Designing a minibinder against a DUF5067 domain

How does a small helical protein grip a surface where greasy side chains lie among acids, amides and exposed backbone? It must cover the greasy parts without stranding polar groups that would otherwise bond to water. Our target is a DUF5067 domain-containing protein from Vagococcus sp., and our binder has 75 residues. Every structure and every verdict on binding here is computed, not measured.

Target sequence: VVKDSESSYDSSKRVLKSPTFELTFLSAELKKDIDGNDSWYVYANIKNLSKESITPDSIWNAYLKFSDKEKSDEALYQQVLPKKDLDGSEYKTAIDNMSKEIKPNETMKVGVFYALPKDKSIFLSVINEDMTVFHTEELSIPFK

Starting binder: MERKKELLKIAKKLLKRIYPTVPKELRPKFRENMKEELKKYGITSLQDVLKIFKKLNKKFSKLFKEWAEKKREEQ

Folding the sequences together gives this model.
């Protein structure tokens, strides 16, 4: 039996709210990867609303998908930032945070670095607990 | 039997969310990790599927981080 989602997405505030977490997209920017390929980086805050620790990787990959087409089984793949952009930067901290645990009531800033599609069209799909997409929108990169 | 088939469908859906984001160079190793995790566990509930999904996310994060650091050292 599939239940309706208890999660919601506010496009104007860029907030995904679920019973166990709140994820807010903060900004996205264009950058080159280590090989000079067009790429983009996105920051978000994840607040743990549950009584157990949560892991950003699992939240991100379960509830979000970025793709080059509105309805696609494919997703954009992750890219490598060059050392000059990473060392001593908040990018390093945010990327490292993806694999850490967020304790109850804590907030952690995370980030993921993605390939930029050739036609530069990027779509966000937001997914509920029953594994169905309940929201899709085209993103304009960069944003703040 | 039908419940297990349905749980495998859900597991496939979740793995499709990780696998396409895996850089092509890392896909062979990630596939090995997927096979090993699926062999280790009986899948009798949605919680089993989510547990495997969480473990695979952690293994991917570690694999990607190590690979990225190696690429940066070669820069």
């Amino acid at each position: 039996v599939v239940k309706d989602s208890e999660s919601s997405y506010d496009s104007s505030k860029r907030v995904l709210k679920s019973p166990t977490f709140e994820l807010t997209f903060l900004s996205a920017e264009l950058k080159k990867d280590i090989d000079g390929n067009d790429s983009w980086y996105v920051y978000a805050n994840i607040k743990n609303l549950s009584k157990e620790s949560i892991t950003p990787d699992s939240i991100w990959n379960a509830y979000l998908k970025f793709s080059d087409k509105e309805k696609s089984d494919e997703a954009l793949y992750q890219q490598v930032l060059p050392k000059k952009d990473l060392d001593g930067s908040e990018y390093k901290t945010a990327i490292d945070n993806m694999s850490k645990e967020i304790k109850p009531n804590e907030t952690m800033k995370v980030g993921v670095f993605y390939a930029l599609p050739k036609d530069k069209s990027i779509f966000l799909s937001v997914i509920n607990e029953d594994m169905t997409v309940f929201h899709t929108e085209e993103l304009s990169i960069p944003f703040k | 039997m039908e419940r297990k088939k349905e749980l495998l469908k859900i597991a496939k859906k979740l793995l499709k969310r990780i696998y396409p984001t895996v850089p092509k160079e890392l896909r062979p190793k990630f596939r090995e990790n997927m096979k090993e995790e699926l062999k280790k566990y009986g899948i009798t509930s949605l919680q089993d599927v989510l547990k495997i999904f969480k473990k695979l996310n952690k293994k991917f994060s570690k694999l990607f981080k190590e690979w990225a650091e190696k690429k940066r050292e070669e820069q």

Each round alters the working design, the best so far. Replacements are always in the binder, and target residues are marked as such.

1. Problem: Loop residue V22 grazes target Y77. If the binder carries V to M at position 22, is binding predicted to strengthen? Solution: Yes, and we keep the replacement. M22 also only grazes Y77, so any benefit is probably indirect: binder K16 gains a salt bridge with target D73, while some packing elsewhere is lost.

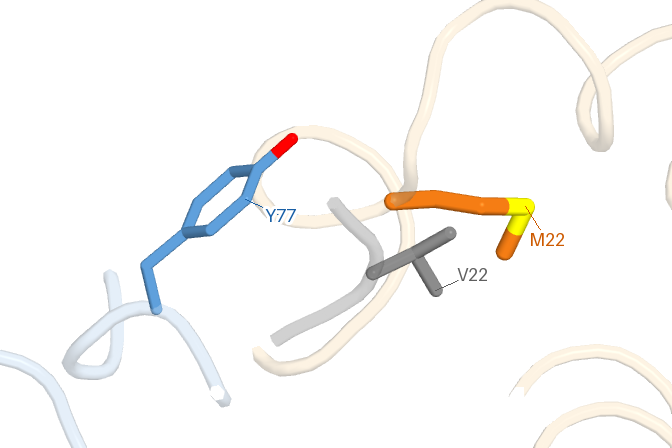
V to M at position 22 beside target Y77, with the old side chain gray, the new one orange and the target blue. Only one of the repeated predictions is pictured each time, with dashes for its possible hydrogen bonds; the text counts only contacts that most of the models share.

2. Problem: M22 skims target Y77, while Q75 packs against target I34 and P82 and hydrogen-bonds to the K83 backbone. Do M to F at position 22 and Q to N at 75 tighten or loosen the modelled complex? Solution: They loosen it and are dropped. F22 still skims Y77, and N75 retains only I34. The shorter amide may lack reach, though either replacement could be responsible.

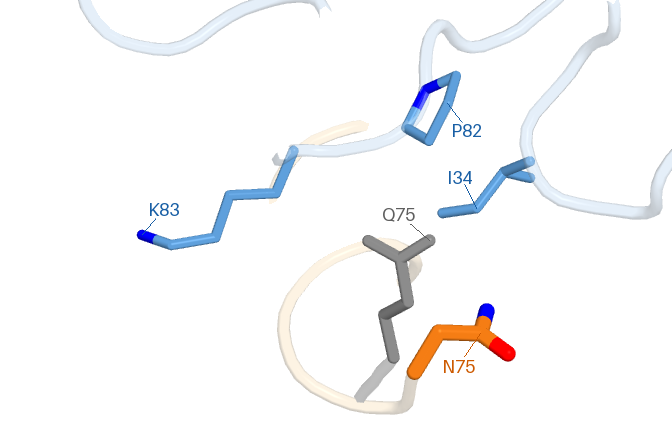
Q to N at position 75, with target I34, P82 and K83.

3. Problem: L46 rests on target M131. R72 lies against target V80, K83 and L86 and hydrogen-bonds to the L81 backbone. How does a variant with L to Q at position 46 and R to K at 72 compare in predicted binding? Solution: It falls far behind. The model cannot place it reliably, so there are no contacts to apportion blame.

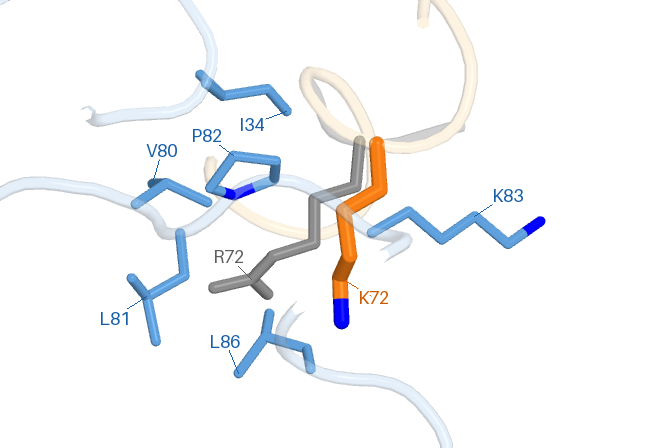
R to K at position 72, near target V80, L81, K83 and L86.

4. Problem: F53 packs against target A62, and R72 holds target V80, L81, K83 and L86. Which way do F to H at position 53 and R to Y at 72 push predicted binding? Solution: Steeply downward, and the pose shifts. H53 touches target S58, N61 and A62; Y72 keeps the backbone bond but trades L86 for I34. The smaller, more polar histidine is a suspect, but is not tested alone.

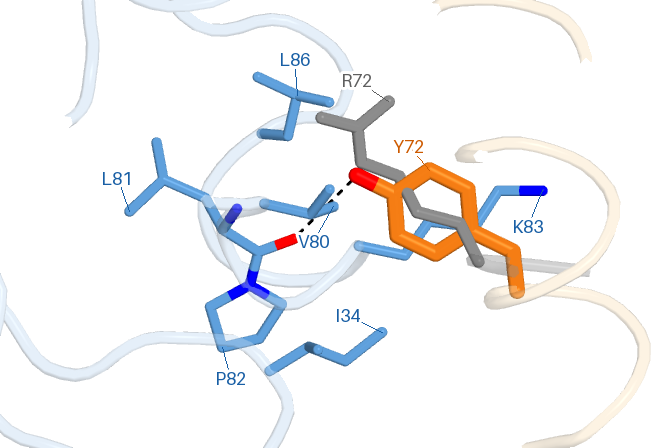
R to Y at position 72, near target I34, V80, L81 and K83.

5. Problem: R72 still packs around its bond to the target L81 backbone. How is predicted binding affected by R to D at position 72 alone? Solution: Very negatively, with no trustworthy pose. Aspartate is short and cannot donate a hydrogen bond to a backbone carbonyl, so it probably fails at both jobs.

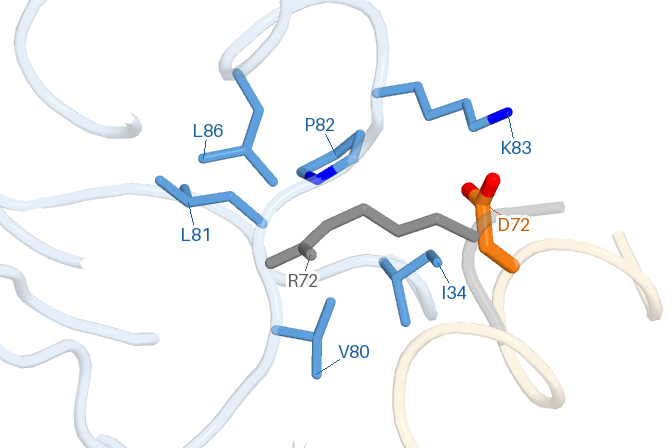
R to D at position 72, near target V80, L81, K83 and L86.

6. Problem: I10 has no steady partner, L50 meets target M131, and K54 touches target S58 and hydrogen-bonds to Y63. With I to V at position 10, L to M at 50 and K to E at 54, is stronger binding expected? Solution: No, it weakens. The new residues merely brush target M131, A62 and S58, respectively. Lost packing and the lost Y63 bond may both contribute.

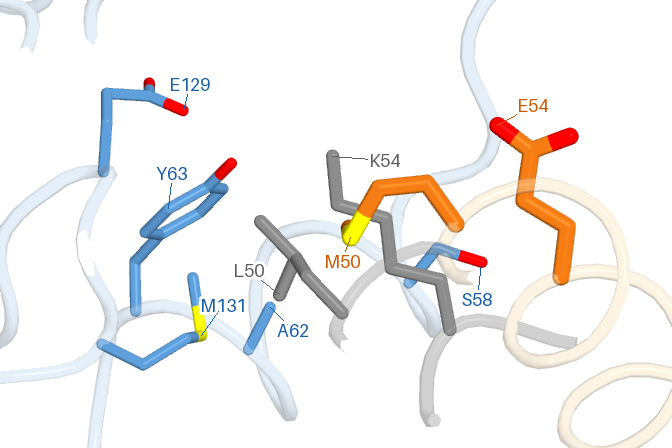
K to E at position 54 and L to M at 50, near target S58, A62, Y63 and M131.

7. Problem: I10 remains unpartnered, P20 brushes target E74 and Y77, and T21 packs against target A75, L76 and Y77. Do I to K at position 10, P to D at 20 and T to P at 21 tighten or loosen the modelled complex? Solution: They tighten it, and all are carried forward. K10 reaches target M131, while D20 makes only glancing contacts. P21 sits on target A75 and forms a backbone-to-backbone hydrogen bond with Q78. Proline may stiffen the loop usefully, but credit belongs to the trio.

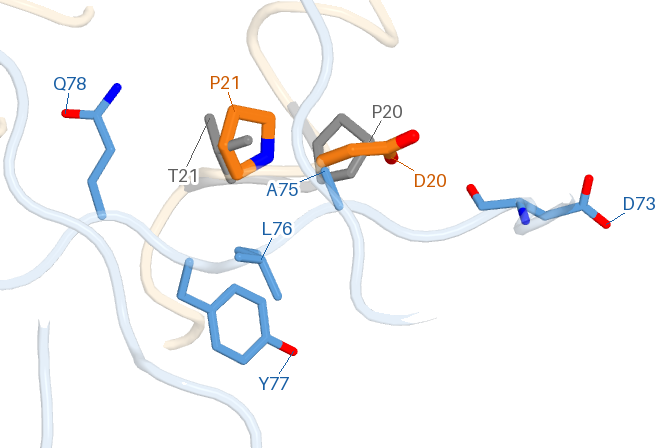
T to P at position 21 and P to D at 20, near target D73, A75, Y77 and Q78, with the old binder laid onto the new pose.

8. Problem: D20 skims target D73, A75 and Y77; R72 contacts target I34, V80, K83, L86 and the L81 backbone. How does predicted binding with D to I at position 20 and R to L at 72 stack up? Solution: Far behind the working design. I20 meets target E74, and L72 preserves the packing but loses the hydrogen bond. Grease alone may not suffice at 72, although I20 could share the blame.

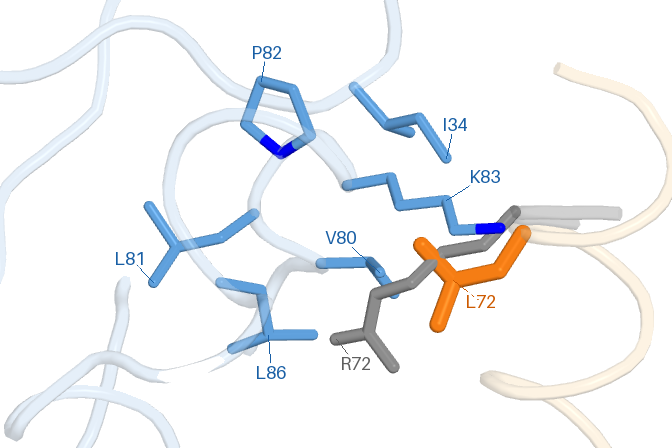
R to L at position 72, near target I34, V80, L81, K83 and L86.

9. Problem: K10 touches target M131, binder K65 pairs with target D96, and R72 bonds to the target L81 backbone. Which way do K to I at position 10, K to N at 65 and R to Y at 72 push predicted binding? Solution: Hardly anywhere, so the working design stands. I10 keeps M131, N65 loses the salt bridge, and Y72 retains the backbone bond. Tyrosine can apparently substitute here, casting more suspicion on histidine in round 4.

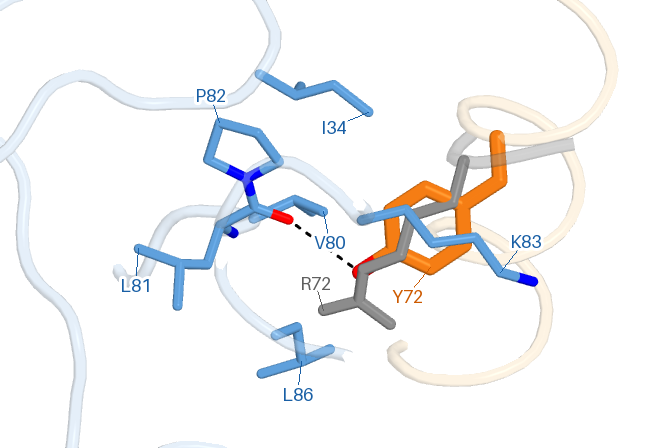
R to Y at position 72, near target I34, V80, L81 and K83.

10. Problem: F53 now covers target S58, N61 and A62. How is predicted binding affected by F to L at position 53? Solution: It suffers greatly. L53 finds no steady contact, and binder R17 and P21 lose some packing too. Leucine is hydrophobic, but probably lacks the broad face needed to span this target helix.

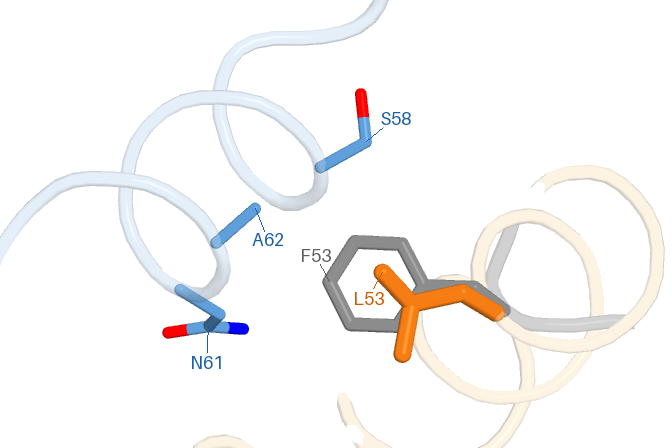
F to L at position 53, near target S58, N61 and A62.

11. Problem: K54 only grazes target S58, and F60 leans on target Q78. With K to R at position 54 and F to M at 60, is binding predicted to strengthen? Solution: No, it stays about the same, and neither is kept. R54 still grazes S58, while M60 lets go of Q78, suggesting that this contact contributes little.

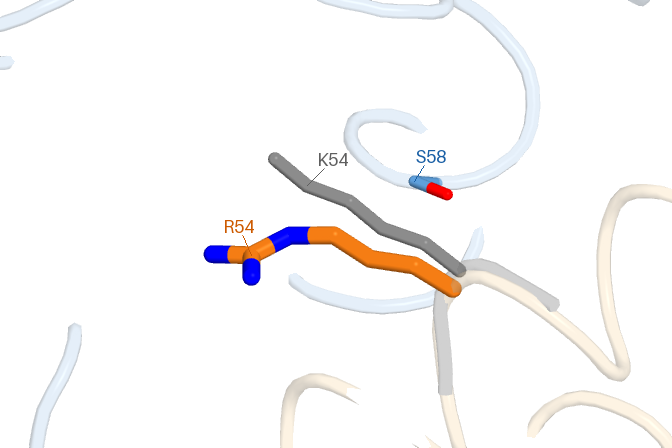
K to R at position 54, beside target S58.

12. Problem: K10 lies against target M131, and binder K65 forms a salt bridge with target D96. Do K to V at position 10 and K to H at 65 tighten or loosen the modelled complex? Solution: Neither, really, so we leave them behind. V10 keeps M131; H65 just brushes target I95 and D96. The bridge again looks dispensable, perhaps because water competes for exposed charges.

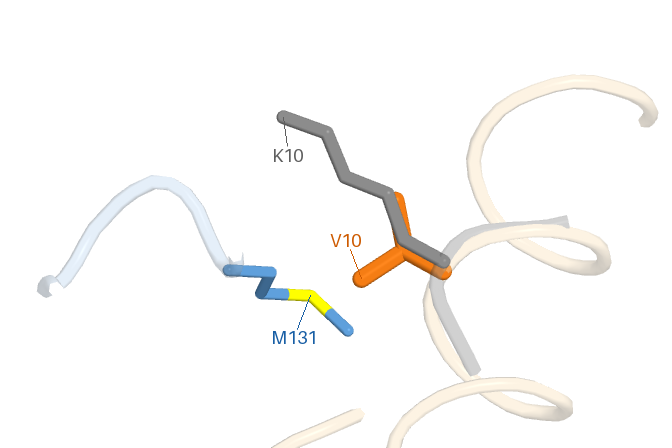
K to V at position 10, beside target M131.

13. Problem: R17 packs against target N61 and I127 and hydrogen-bonds to the A62 and M131 backbones. S61 hydrogen-bonds to target D57. Where do R to M at position 17 and S to A at 61 leave predicted binding? Solution: Ahead, and both are kept. M17 retains the packing, A61 skims target S99, and those hydrogen bonds vanish. The contacts do not explain the gain, though methionine should cost less to bury than arginine.

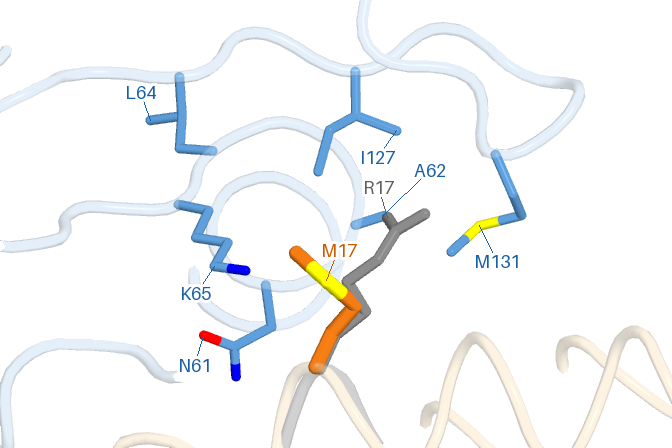
R to M at position 17, near target N61, A62, I127 and M131.

14. Problem: L26 has no steady target contact, and A61 barely reaches target S99. Which way do L to I at position 26 and A to R at 61 push predicted binding? Solution: Upward, giving a new working design. I26 stays unpartnered, but R61 forms a salt bridge with target D57, hydrogen-bonds to Q78 and packs against M98 and S99. A long cation suits this mixed patch and is the likelier contributor, though it is not isolated.

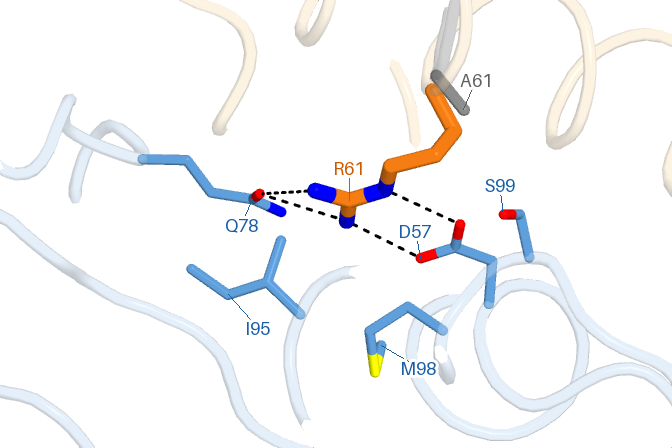
A to R at position 61, with target D57, Q78, M98 and S99.

15. Problem: G42 sits in a loop without steady target contact. How is predicted binding affected by G to D at position 42? Solution: Hardly at all, so glycine stays. D42 finds no partner either, and presumably faces water.

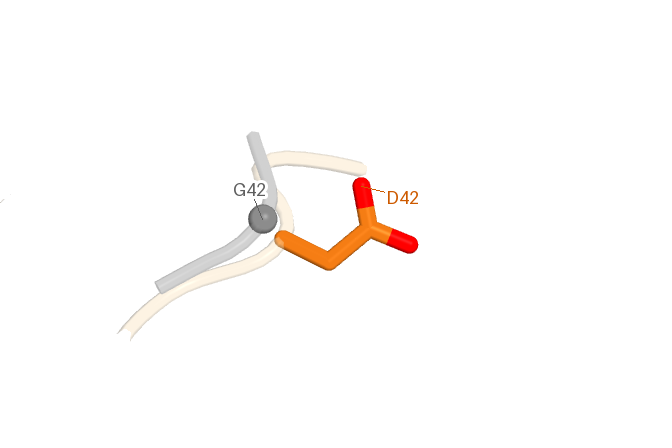
G to D at position 42, with no target residue close enough to draw.

16. Problem: E2 and L56 lack steady target partners, while F53 spans target S58, N61 and A62. With E to L at position 2, F to D at 53 and L to I at 56, is stronger binding expected? Solution: No, it weakens greatly. L2 and I56 remain unpartnered, and D53 offers only a hydrogen bond to S58, probably poor compensation for the ring's packing.

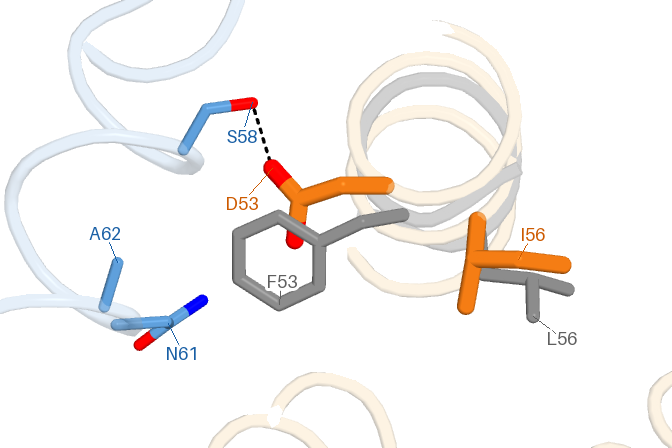
F to D at position 53 and L to I at 56, near target S58, N61 and A62.

17. Problem: F53 covers target S58, N61 and A62, and Q75 touches target I34. Do F to D at position 53 and Q to N at 75 tighten or loosen the modelled complex? Solution: They loosen it sharply. N75 keeps I34, but D53 only grazes S58, again pointing to the missing ring.

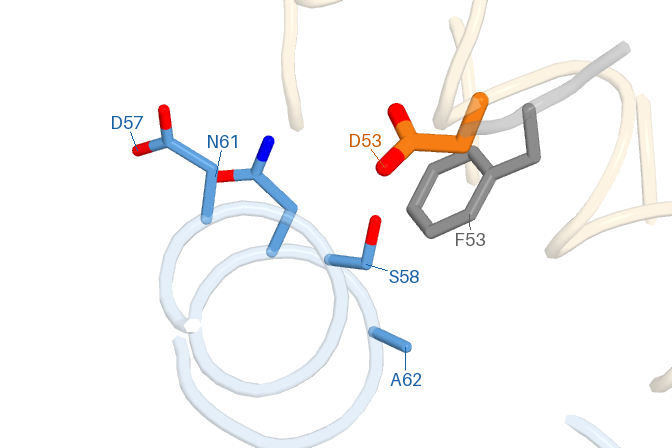
F to D at position 53, near target D57, S58, N61 and A62.

The best design comes from round 14, with a confidently modelled interface and predicted binding far better than the start's.

Final binder: MERKKELLKKAKKLLKMIYDPMPKEIRPKFRENMKEELKKYGITSLQDVLKIFKKLNKKFRKLFKEWAEKKREEQ

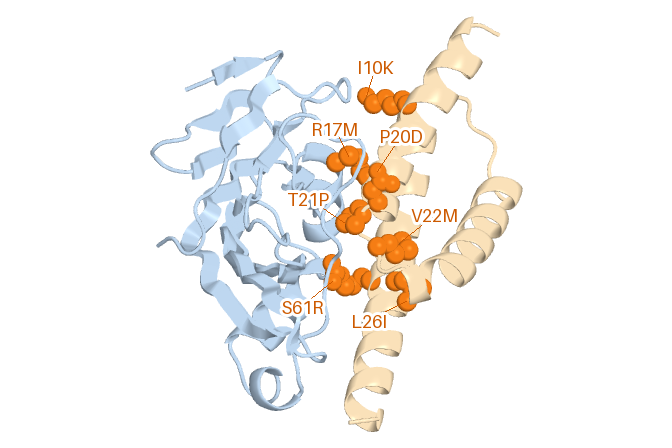
The final complex, with the target pale blue, the binder pale orange and side chains that differ from the start as orange spheres.

What, then, does this target want? The predictions favor phenylalanine at binder position 53, across target S58, N61 and A62. At 72 they favor a large side chain that both packs and hydrogen-bonds to the target L81 backbone: arginine, or possibly tyrosine. Arginine at 61, facing target D57 and Q78, methionine at 17 and proline at 21 each arrive in a successful combination, and methionine at 22 helps on its own. Binder F64, W67, A68 and K71 complete the contact with target Q78 to V80, I34 and D35, but go untested. Positions 10, 42 and 65 appear tolerant.

The predictions argue against smaller or charged replacements at 53 and against aspartate at 72, with lysine and leucine there also suspect. They favor judging a side chain by shape and bonding together, since keeping its charge or its greasiness need not keep its role.